# A nanobody against TusB

The target was the sulfurtransferase complex subunit TusB from Gammaproteobacteria: MKLITLTKPLLDTTALSAICAPGDAILLRQDAVYLCLQPGLTLPVPVLALASDVQWRNIVPQTKVELIDDARWVELCASANQNLLWN

The starting nanobody, numbered sequentially along its chain: QVQLQESGGGLVQAGGSLRLSCAASGRTDSITGTGWFRQAPGKEREFVAAVSRLSGSTYYADSVKGRFTISRDNAKNTVFLQMNSLKPEDTAVYYCAGARFFGGELGESEFDYWGKGTQVTVSS

This is the structural model for those sequences.
């Protein structure tokens, strides 16, 4: 599994989708959690968001996303075959 | 493709326990959520429980909370449903379901792969 982390709310879905493979996941952190407000957001892999970043910003997600806590975030990073920061 | 196979169903008396298993084969790395649904005679199929591979979160229908426990064996691509304190109302065909893009939505349309079901019968 490749874990692809976004930290900015700017998204080139074509470029991001090109590096996604089955079994990969996208993690929204920091200001990237504002992407949860885009109800038409569609990506070829599951999307996660860090719960603390979502809660701090008072975001109510409008798209299909699961929230994870910090402990689960650490577990996913440790178990992933590759960790990518996508800026 | 992914294939899901349920096992562990059977006949049990009220108050008893059963453990259902759902074994996934094929392209199992594409499954990010696994759930259980059930259908009693003359009723619509209803959600029972689910577990997310990515978040680790578990989800339960109110009717089974505290009695059923869903768990995942990471090493074997197998999901279990431990059913305790069974009631005659739990009598149904239980279906394992797999989602490619599980996002915490629990409707049937969110699940892409389905097993053939296993019968659970709880006698009074």
């Amino acid at each position: 599994m490749k874990l692809i982390t976004l930290t900015k709310p700017l998204l080139d879905t074509t470029a991001l989708s090109a590096i996604c493979a089955p079994g990969d996941a996208i993690l929204l952190r920091q200001d990237a959690v504002y992407l949860c407000l885009q109800p038409g957001l569609t990506l070829p892999v599951p999307v996660l968001a860090l719960a603390s970043d979502v809660q701090w910003r008072n975001i109510v997600p409008q798209t299909k996303v699961e929230l994870i806590d910090d402990a689960r975030w650490v577990e996913l990073c440790a178990s992933a075959n590759q960790n990518l920061l996508w800026n | 493709q992914v294939q899901l196979q349920e096992s562990g169903g059977g006949l049990v008396q009220a108050g008893g326990s059963l453990r259902l298993s759902c074994a996934a084969s094929g392209r199992t790395d594409s499954i990010t959520g696994t759930g259980w649904f059930r259908q009693a005679p003359g009723k619509e199929r209803e959600f029972v429980a689910a577990v997310s591979r990515l978040s680790g979160s578990t989800y339960y229908a109110d009717s089974v909370k505290g009695r059923f426990t869903i768990s995942r064996d990471n090493a074997k691509n197998t999901v279990f449903l431990q059913m305790n304190s069974l009631k005659p109302e739990d009598t149904a065909v239980y279906y394992c379901a797999g989602a490619r893009f599980f996002g915490g939505e629990l409707g049937e349309s969110e699940f892409d792969y389905w097993g053939k079901g296993t019968q659970v019968t709880v006698s009074s």

All structures and binding outcomes here were predicted by computation, and none was measured.

## CDR2 and the target's strands and helix

The first candidate made the change R53→Q in the binder's CDR2, where the backbone of R53 hydrogen-bonded to R72 in a target helix. Introduced into the binder, R53→Q compromised the predicted affinity. No reliable pose emerged, and the starting design remained the current lead. Glutamine can offer the same backbone bond, so the contacts did not explain the loss.

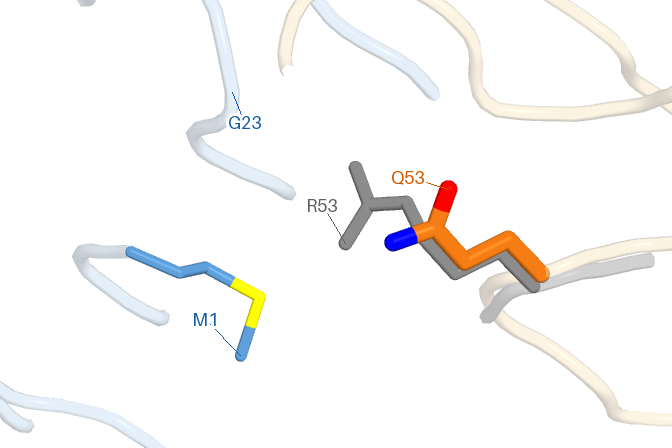
R53→Q near target M1 and G23, with the old side chain gray, the new one orange and target residues blue. Only one of the repeated predictions is pictured each time, with dashes for its possible hydrogen bonds; the description keeps to bonds found in a majority of the models.

Next door, the candidate L54→G changed a leucine that packed against target A25, P46 and L48 and made its own backbone hydrogen bond to R72. There was reason to expect much weaker binding, and the complex could not be modelled with confidence. Glycine has no side chain, so it probably left this hydrophobic patch uncovered while loosening the loop.

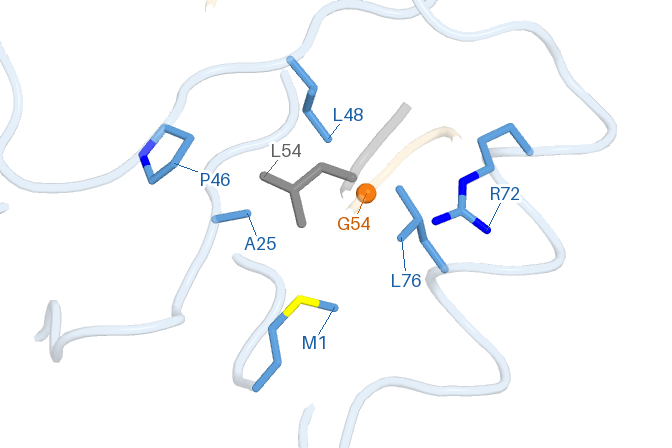
L54→G laid onto the earlier design's pose, with target A25, P46, L48 and R72.

L54→W put a large aromatic side chain in place of that same leucine. The change hurt predicted binding badly and gave no dependable pose. Tryptophan is hydrophobic too, but its broad, rigid rings may not have fitted among the target's A25, P46 and L48.

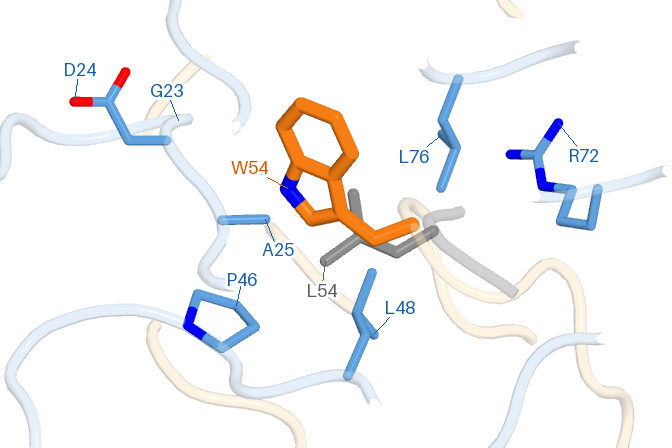
L54→W among target A25, P46, L48 and R72.

Another candidate combined S52→L and Y59→W, changing CDR2 residues that both hydrogen-bonded to E66 on a target strand. The variant showed far poorer predicted binding, with no trustworthy placement. Both changes removed a hydroxyl and added bulk, plausibly leaving the carboxylate short of partners, though their effects could not be separated.

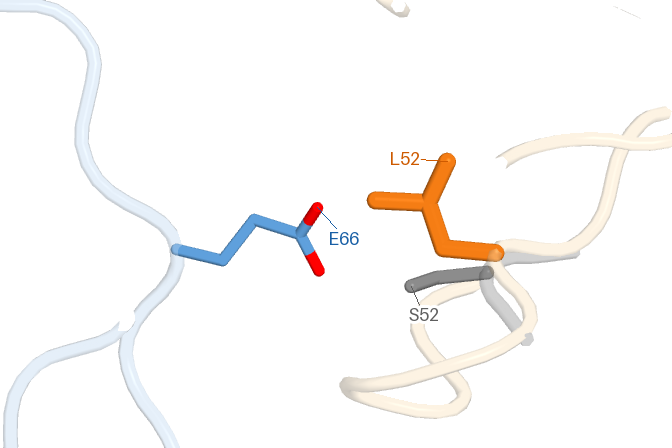
S52→L beside target E66.

L54→I swapped the leucine on the target's hydrophobic patch for its isomer. The calculation suggested poorer binding, and the pose was uncertain. Isoleucine branches at the beta carbon, right beside the backbone, so it may have packed differently or disturbed the backbone bond to target R72. Matching size and hydrophobicity was apparently not enough.

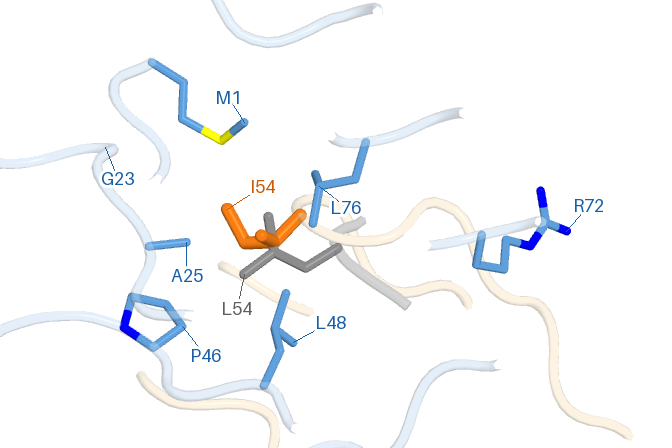
L54→I near target A25, P46, L48 and R72.

## CDR3, CDR1 and the target's loops

In CDR3, F101→A removed a ring that lay against target loop residues P44, V45 and P46, from a residue whose backbone hydrogen-bonded to target K64. The computed call was that binding went up, and this candidate became the current lead. A101 lost P44 but kept the other contacts, while the binder's E105 now packed against K64. The smaller side chain may have let CDR3 settle more comfortably.

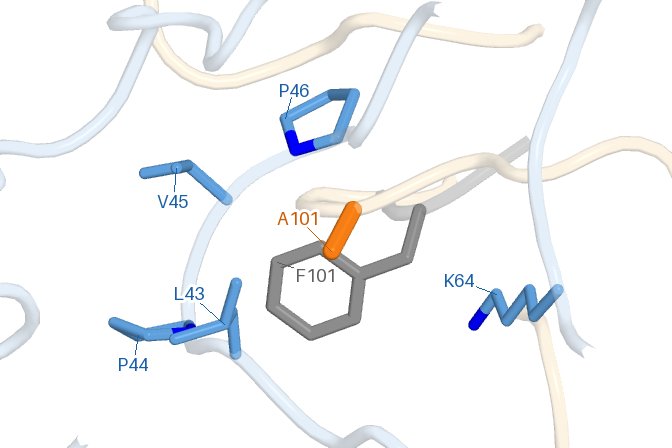
F101→A beside target P44, V45, P46 and K64.

D29→M changed a CDR1 aspartate that only grazed target P22 and G23. Introduced into the current lead, it left predicted affinity about the same and was not kept. M29 merely brushed G23, so there was probably too little contact for either a charge or a hydrophobic chain to matter.

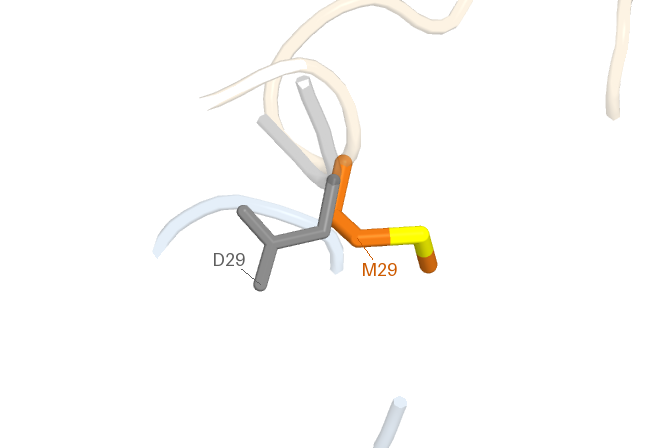
D29→M, with no target residue close enough to be drawn.

Also in CDR1, T32→S took a methyl group from a threonine resting on target P46. There was reason to expect stronger binding, and the candidate became the current lead. S32 still touched P46, although the binder's A101 no longer did. The binder's R27 gained packing on target P22, and its D29 formed a backbone-to-backbone hydrogen bond with target G23. Trimming the side chain seemed to let CDR1 approach that loop more closely.

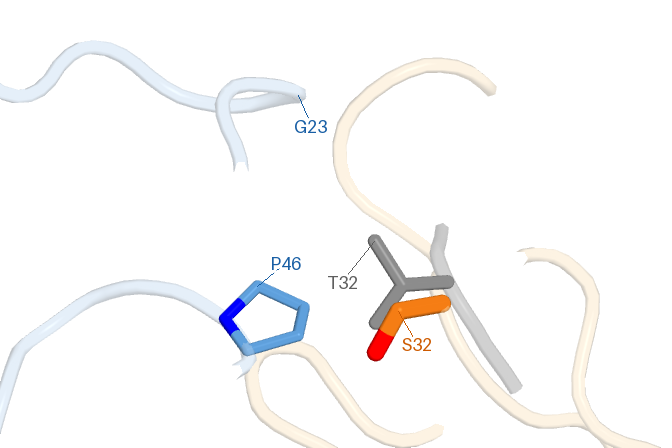
T32→S with target G23 and P46.

## Around the target's E66 and L67

The next candidate paired L54→M with S57→K in CDR2. By now L54 packed on target P46 and L48 and retained its backbone bond to R72, while S57 barely reached target E66. Together the changes helped predicted binding, and both entered the current lead. M54 preserved the leucine's contacts, and K57 hydrogen-bonded to the backbone of target L67. Flexible methionine plausibly fitted where isoleucine and tryptophan had not, and lysine had the reach that serine lacked, but neither change could be credited alone.

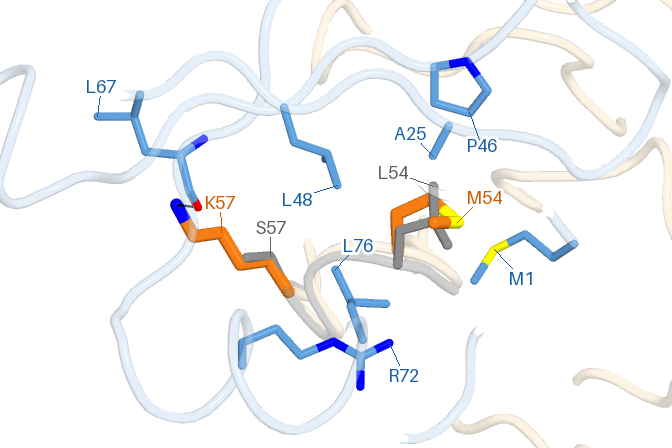
L54→M and S57→K with target P46, L48, L67 and R72.

S30→E and F102→K came together, changing a CDR1 serine that skimmed target P22 and G23 and a CDR3 phenylalanine that packed against target E66. The variant showed much poorer predicted binding and had no credible pose. Lysine might seem a natural partner for glutamate, but the ring's packing may have mattered more than charge. The new glutamate at position 30 could also have been responsible.

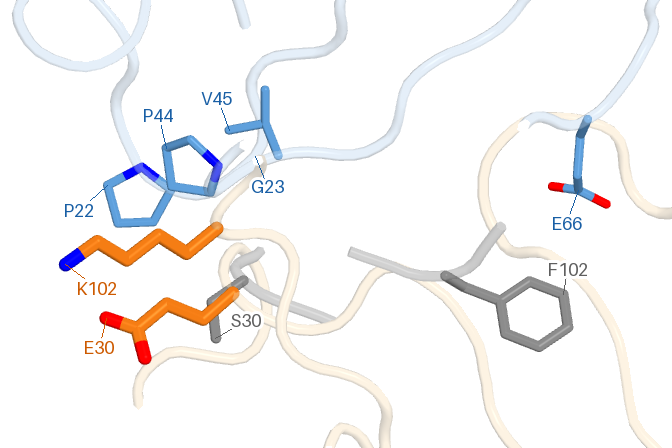
S30→E and F102→K laid onto the earlier design's pose, with target P22, G23 and E66.

S52→Y exchanged the serine that hydrogen-bonded to target E66 for a larger hydroxyl-bearing residue. Modelling suggested far poorer binding, without a convincing pose. Tyrosine holds its hydroxyl much farther from the backbone, so it probably overshot the carboxylate and crowded the site.

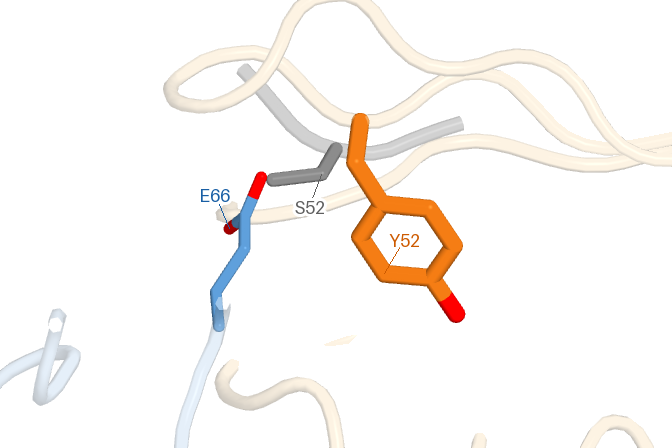
S52→Y beside target E66.

Another candidate joined S52→Y, at that same E66 contact, to G103→I in CDR3, where the glycine shared a backbone-to-backbone hydrogen bond with target V65. The prediction was that binding went sharply down, and no firm pose was found. Isoleucine could have hindered the close approach of the backbones, but S52→Y alone had already caused a large loss, so this revealed little about position 103.

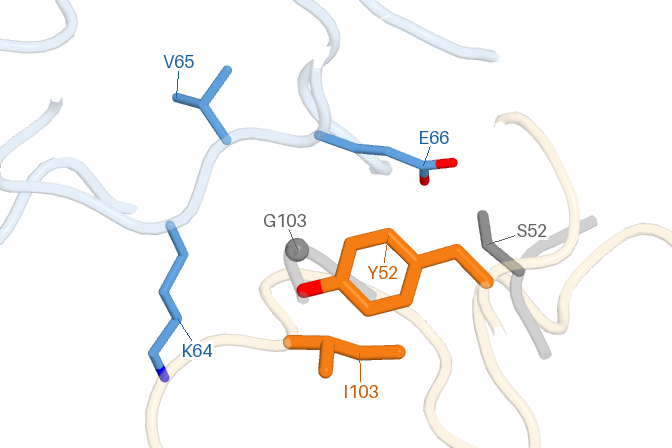
S52→Y and G103→I with target K64, V65 and E66.

S52→Q offered target E66 an amide in place of the serine hydroxyl. Introduced into the binder, it severely compromised predicted affinity and left the pose unresolved. Glutamine can donate hydrogen bonds, yet like leucine and tyrosine it is larger than serine. The site apparently needed a donor with a short reach.

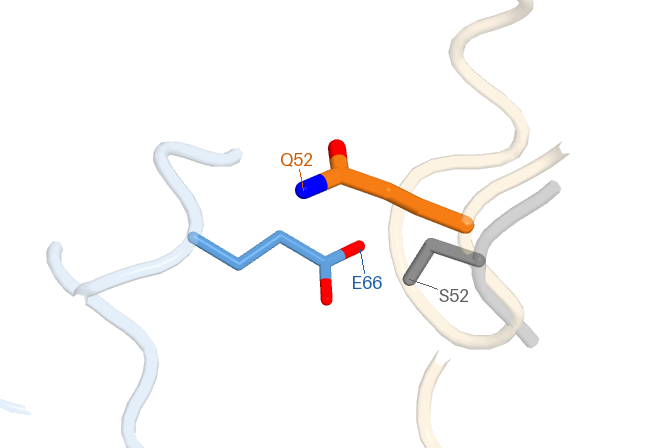
S52→Q beside target E66.

## The CDR3 and CDR1 sides of the interface

E105→I changed the CDR3 glutamate that packed against target K64. Binding was expected to be neither stronger nor weaker, and the current lead stayed as it was. I105 packed on K64 too, suggesting that this contact depended little on charge and could be made with the lysine's hydrocarbon stem.

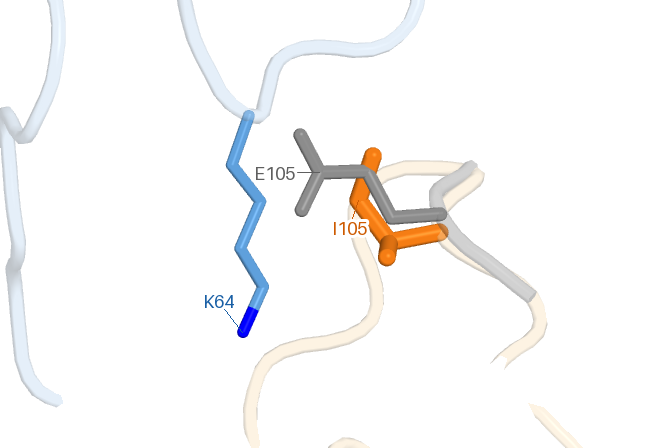
E105→I against target K64.

The next candidate combined S32→A in CDR1 with G104→N in CDR3. The serine rested on target P46, and the glycine lay just within reach of target E66. The pair hurt predicted binding greatly. A32 still packed on P46, while N104 made only glancing contact with target T63, K64, V65 and E66, so the contacts offered no clear explanation. Either the serine's hydroxyl or the glycine's backbone freedom may have been needed to shape its loop.

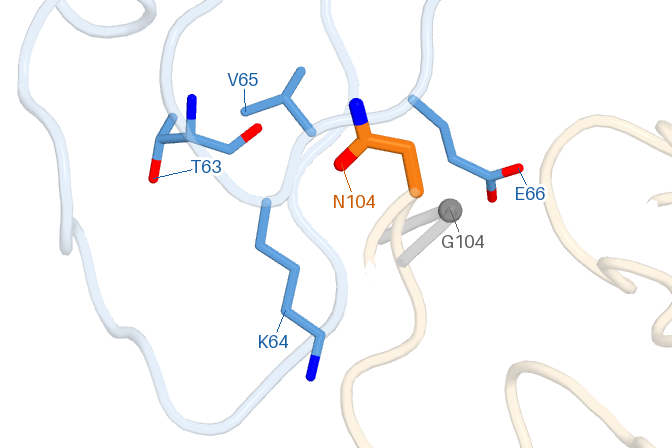
G104→N near target T63, K64, V65 and E66.

R27→L changed the CDR1 arginine lying against target P22. The variant showed essentially unchanged predicted binding and was not adopted. L27 kept the contact, probably because a proline ring can pack against leucine as readily as against the carbon chain of arginine.

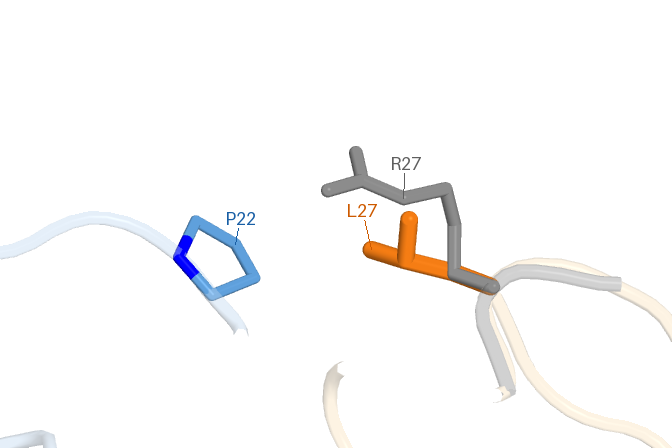
R27→L against target P22.

F102→L and G103→F changed neighboring CDR3 residues, the first packed on target E66 and the second bonded through its backbone to target V65. The calculation suggested much poorer binding and produced no reliable pose. Losing the flat ring at 102, crowding the backbone at 103, or both could have dislodged the loop.

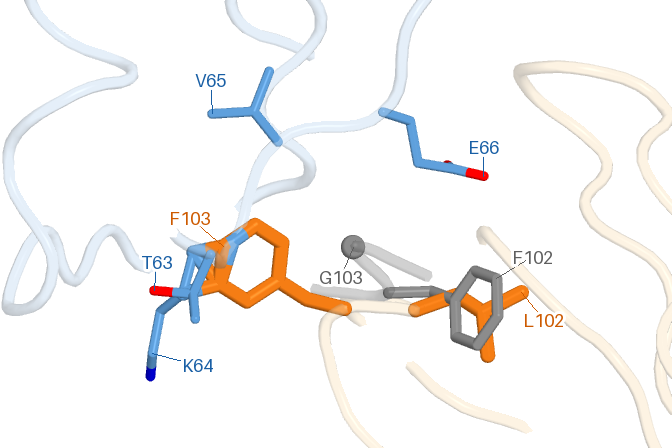
F102→L and G103→F with target K64, V65 and E66.

S52→R came with A101→E. The CDR2 serine hydrogen-bonded to target E66, while the CDR3 alanine packed on target V45 and made a backbone bond to K64. The computed call was that binding fell steeply, with the binder's position uncertain. Although each new charge was opposite to one nearby on the target, arginine was probably too long for position 52, and glutamate may have sat poorly against V45. The blame could not be divided.

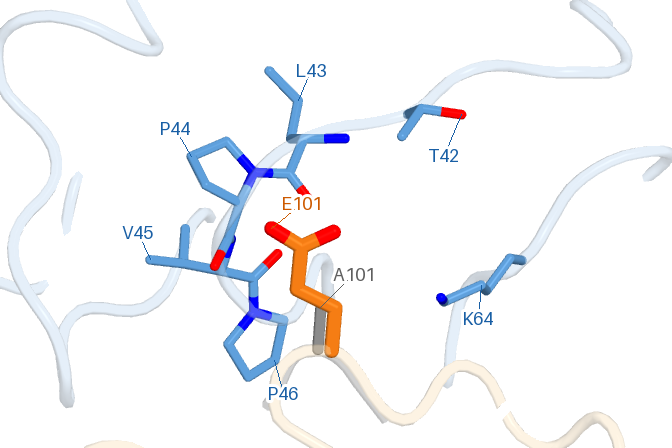
A101→E laid onto the earlier design's pose, with target P44, V45, P46 and K64.

S32→R placed a long, charged side chain where the CDR1 serine touched target P46. Introduced into the current lead, it greatly compromised predicted affinity, and no dependable pose remained. Since even threonine had fared worse than serine, arginine probably demanded more room than this spot allowed.

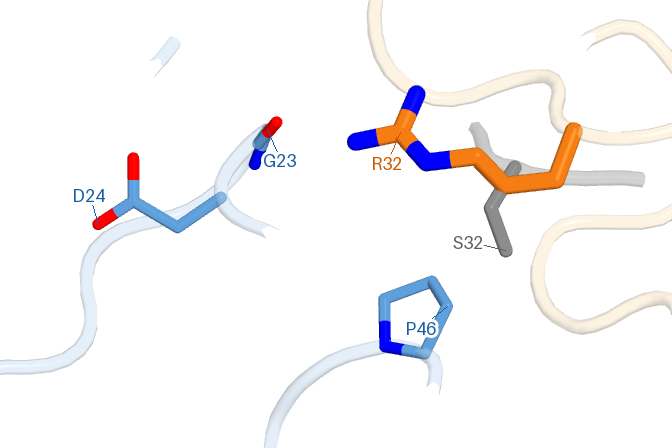
S32→R near target G23, D24 and P46.

## The interface as a whole

The best design carried T32→S, L54→M, S57→K and F101→A. It was predicted to bind far better than the starting nanobody, and its modelled interface was moderately confident.

Its sequence was: QVQLQESGGGLVQAGGSLRLSCAASGRTDSISGTGWFRQAPGKEREFVAAVSRMSGKTYYADSVKGRFTISRDNAKNTVFLQMNSLKPEDTAVYYCAGARAFGGELGESEFDYWGKGTQVTVSS

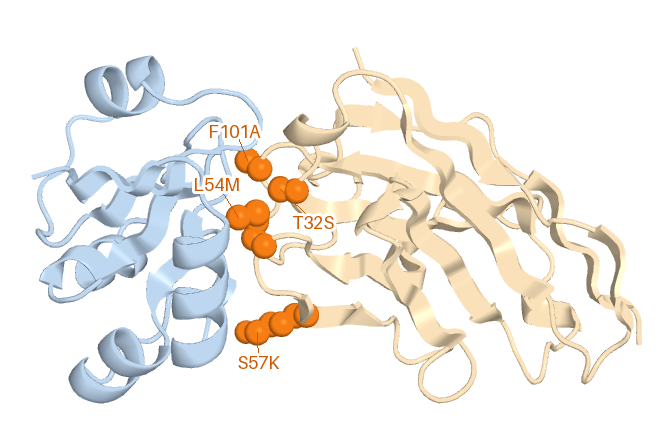
The final complex, with the target pale blue, the binder pale orange and the side chains that differ from the start as orange spheres.

The predictions favored surrounding target E66 with hydroxyl donors from the binder's S52, S55 and Y59, with F102 packed alongside. Serine at 52 had the firmest support, since every design with a larger residue there fared far worse. Y59 and F102 were changed only in pairs, and S55 was never varied.

On the target's P46 and L48, the predictions favored a medium-sized hydrophobic side chain at binder position 54: leucine, or methionine together with K57 reaching the backbone of target L67. Glycine, tryptophan and isoleucine were all disfavored. The backbones of binder residues 53 and 54 bonded to target R72, and arginine was preferred to glutamine at 53.

Against the target's loops, the predictions favored small residues, with serine at binder position 32 on P46 and alanine at 101 on V45. Backbone bonds ran from the binder's D29, A101 and G103 to target G23, K64 and V65 respectively, and the binder's E110, never varied, kept its salt bridge to K64. Leaving G103 and G104 intact looked prudent, although that evidence came only from paired changes. Binder positions 27, 29 and 105 each tolerated a hydrophobic replacement without gain. Above all, the predictions argued against bulk at 32 and 52, and against adding a charge merely because an opposite one lay nearby.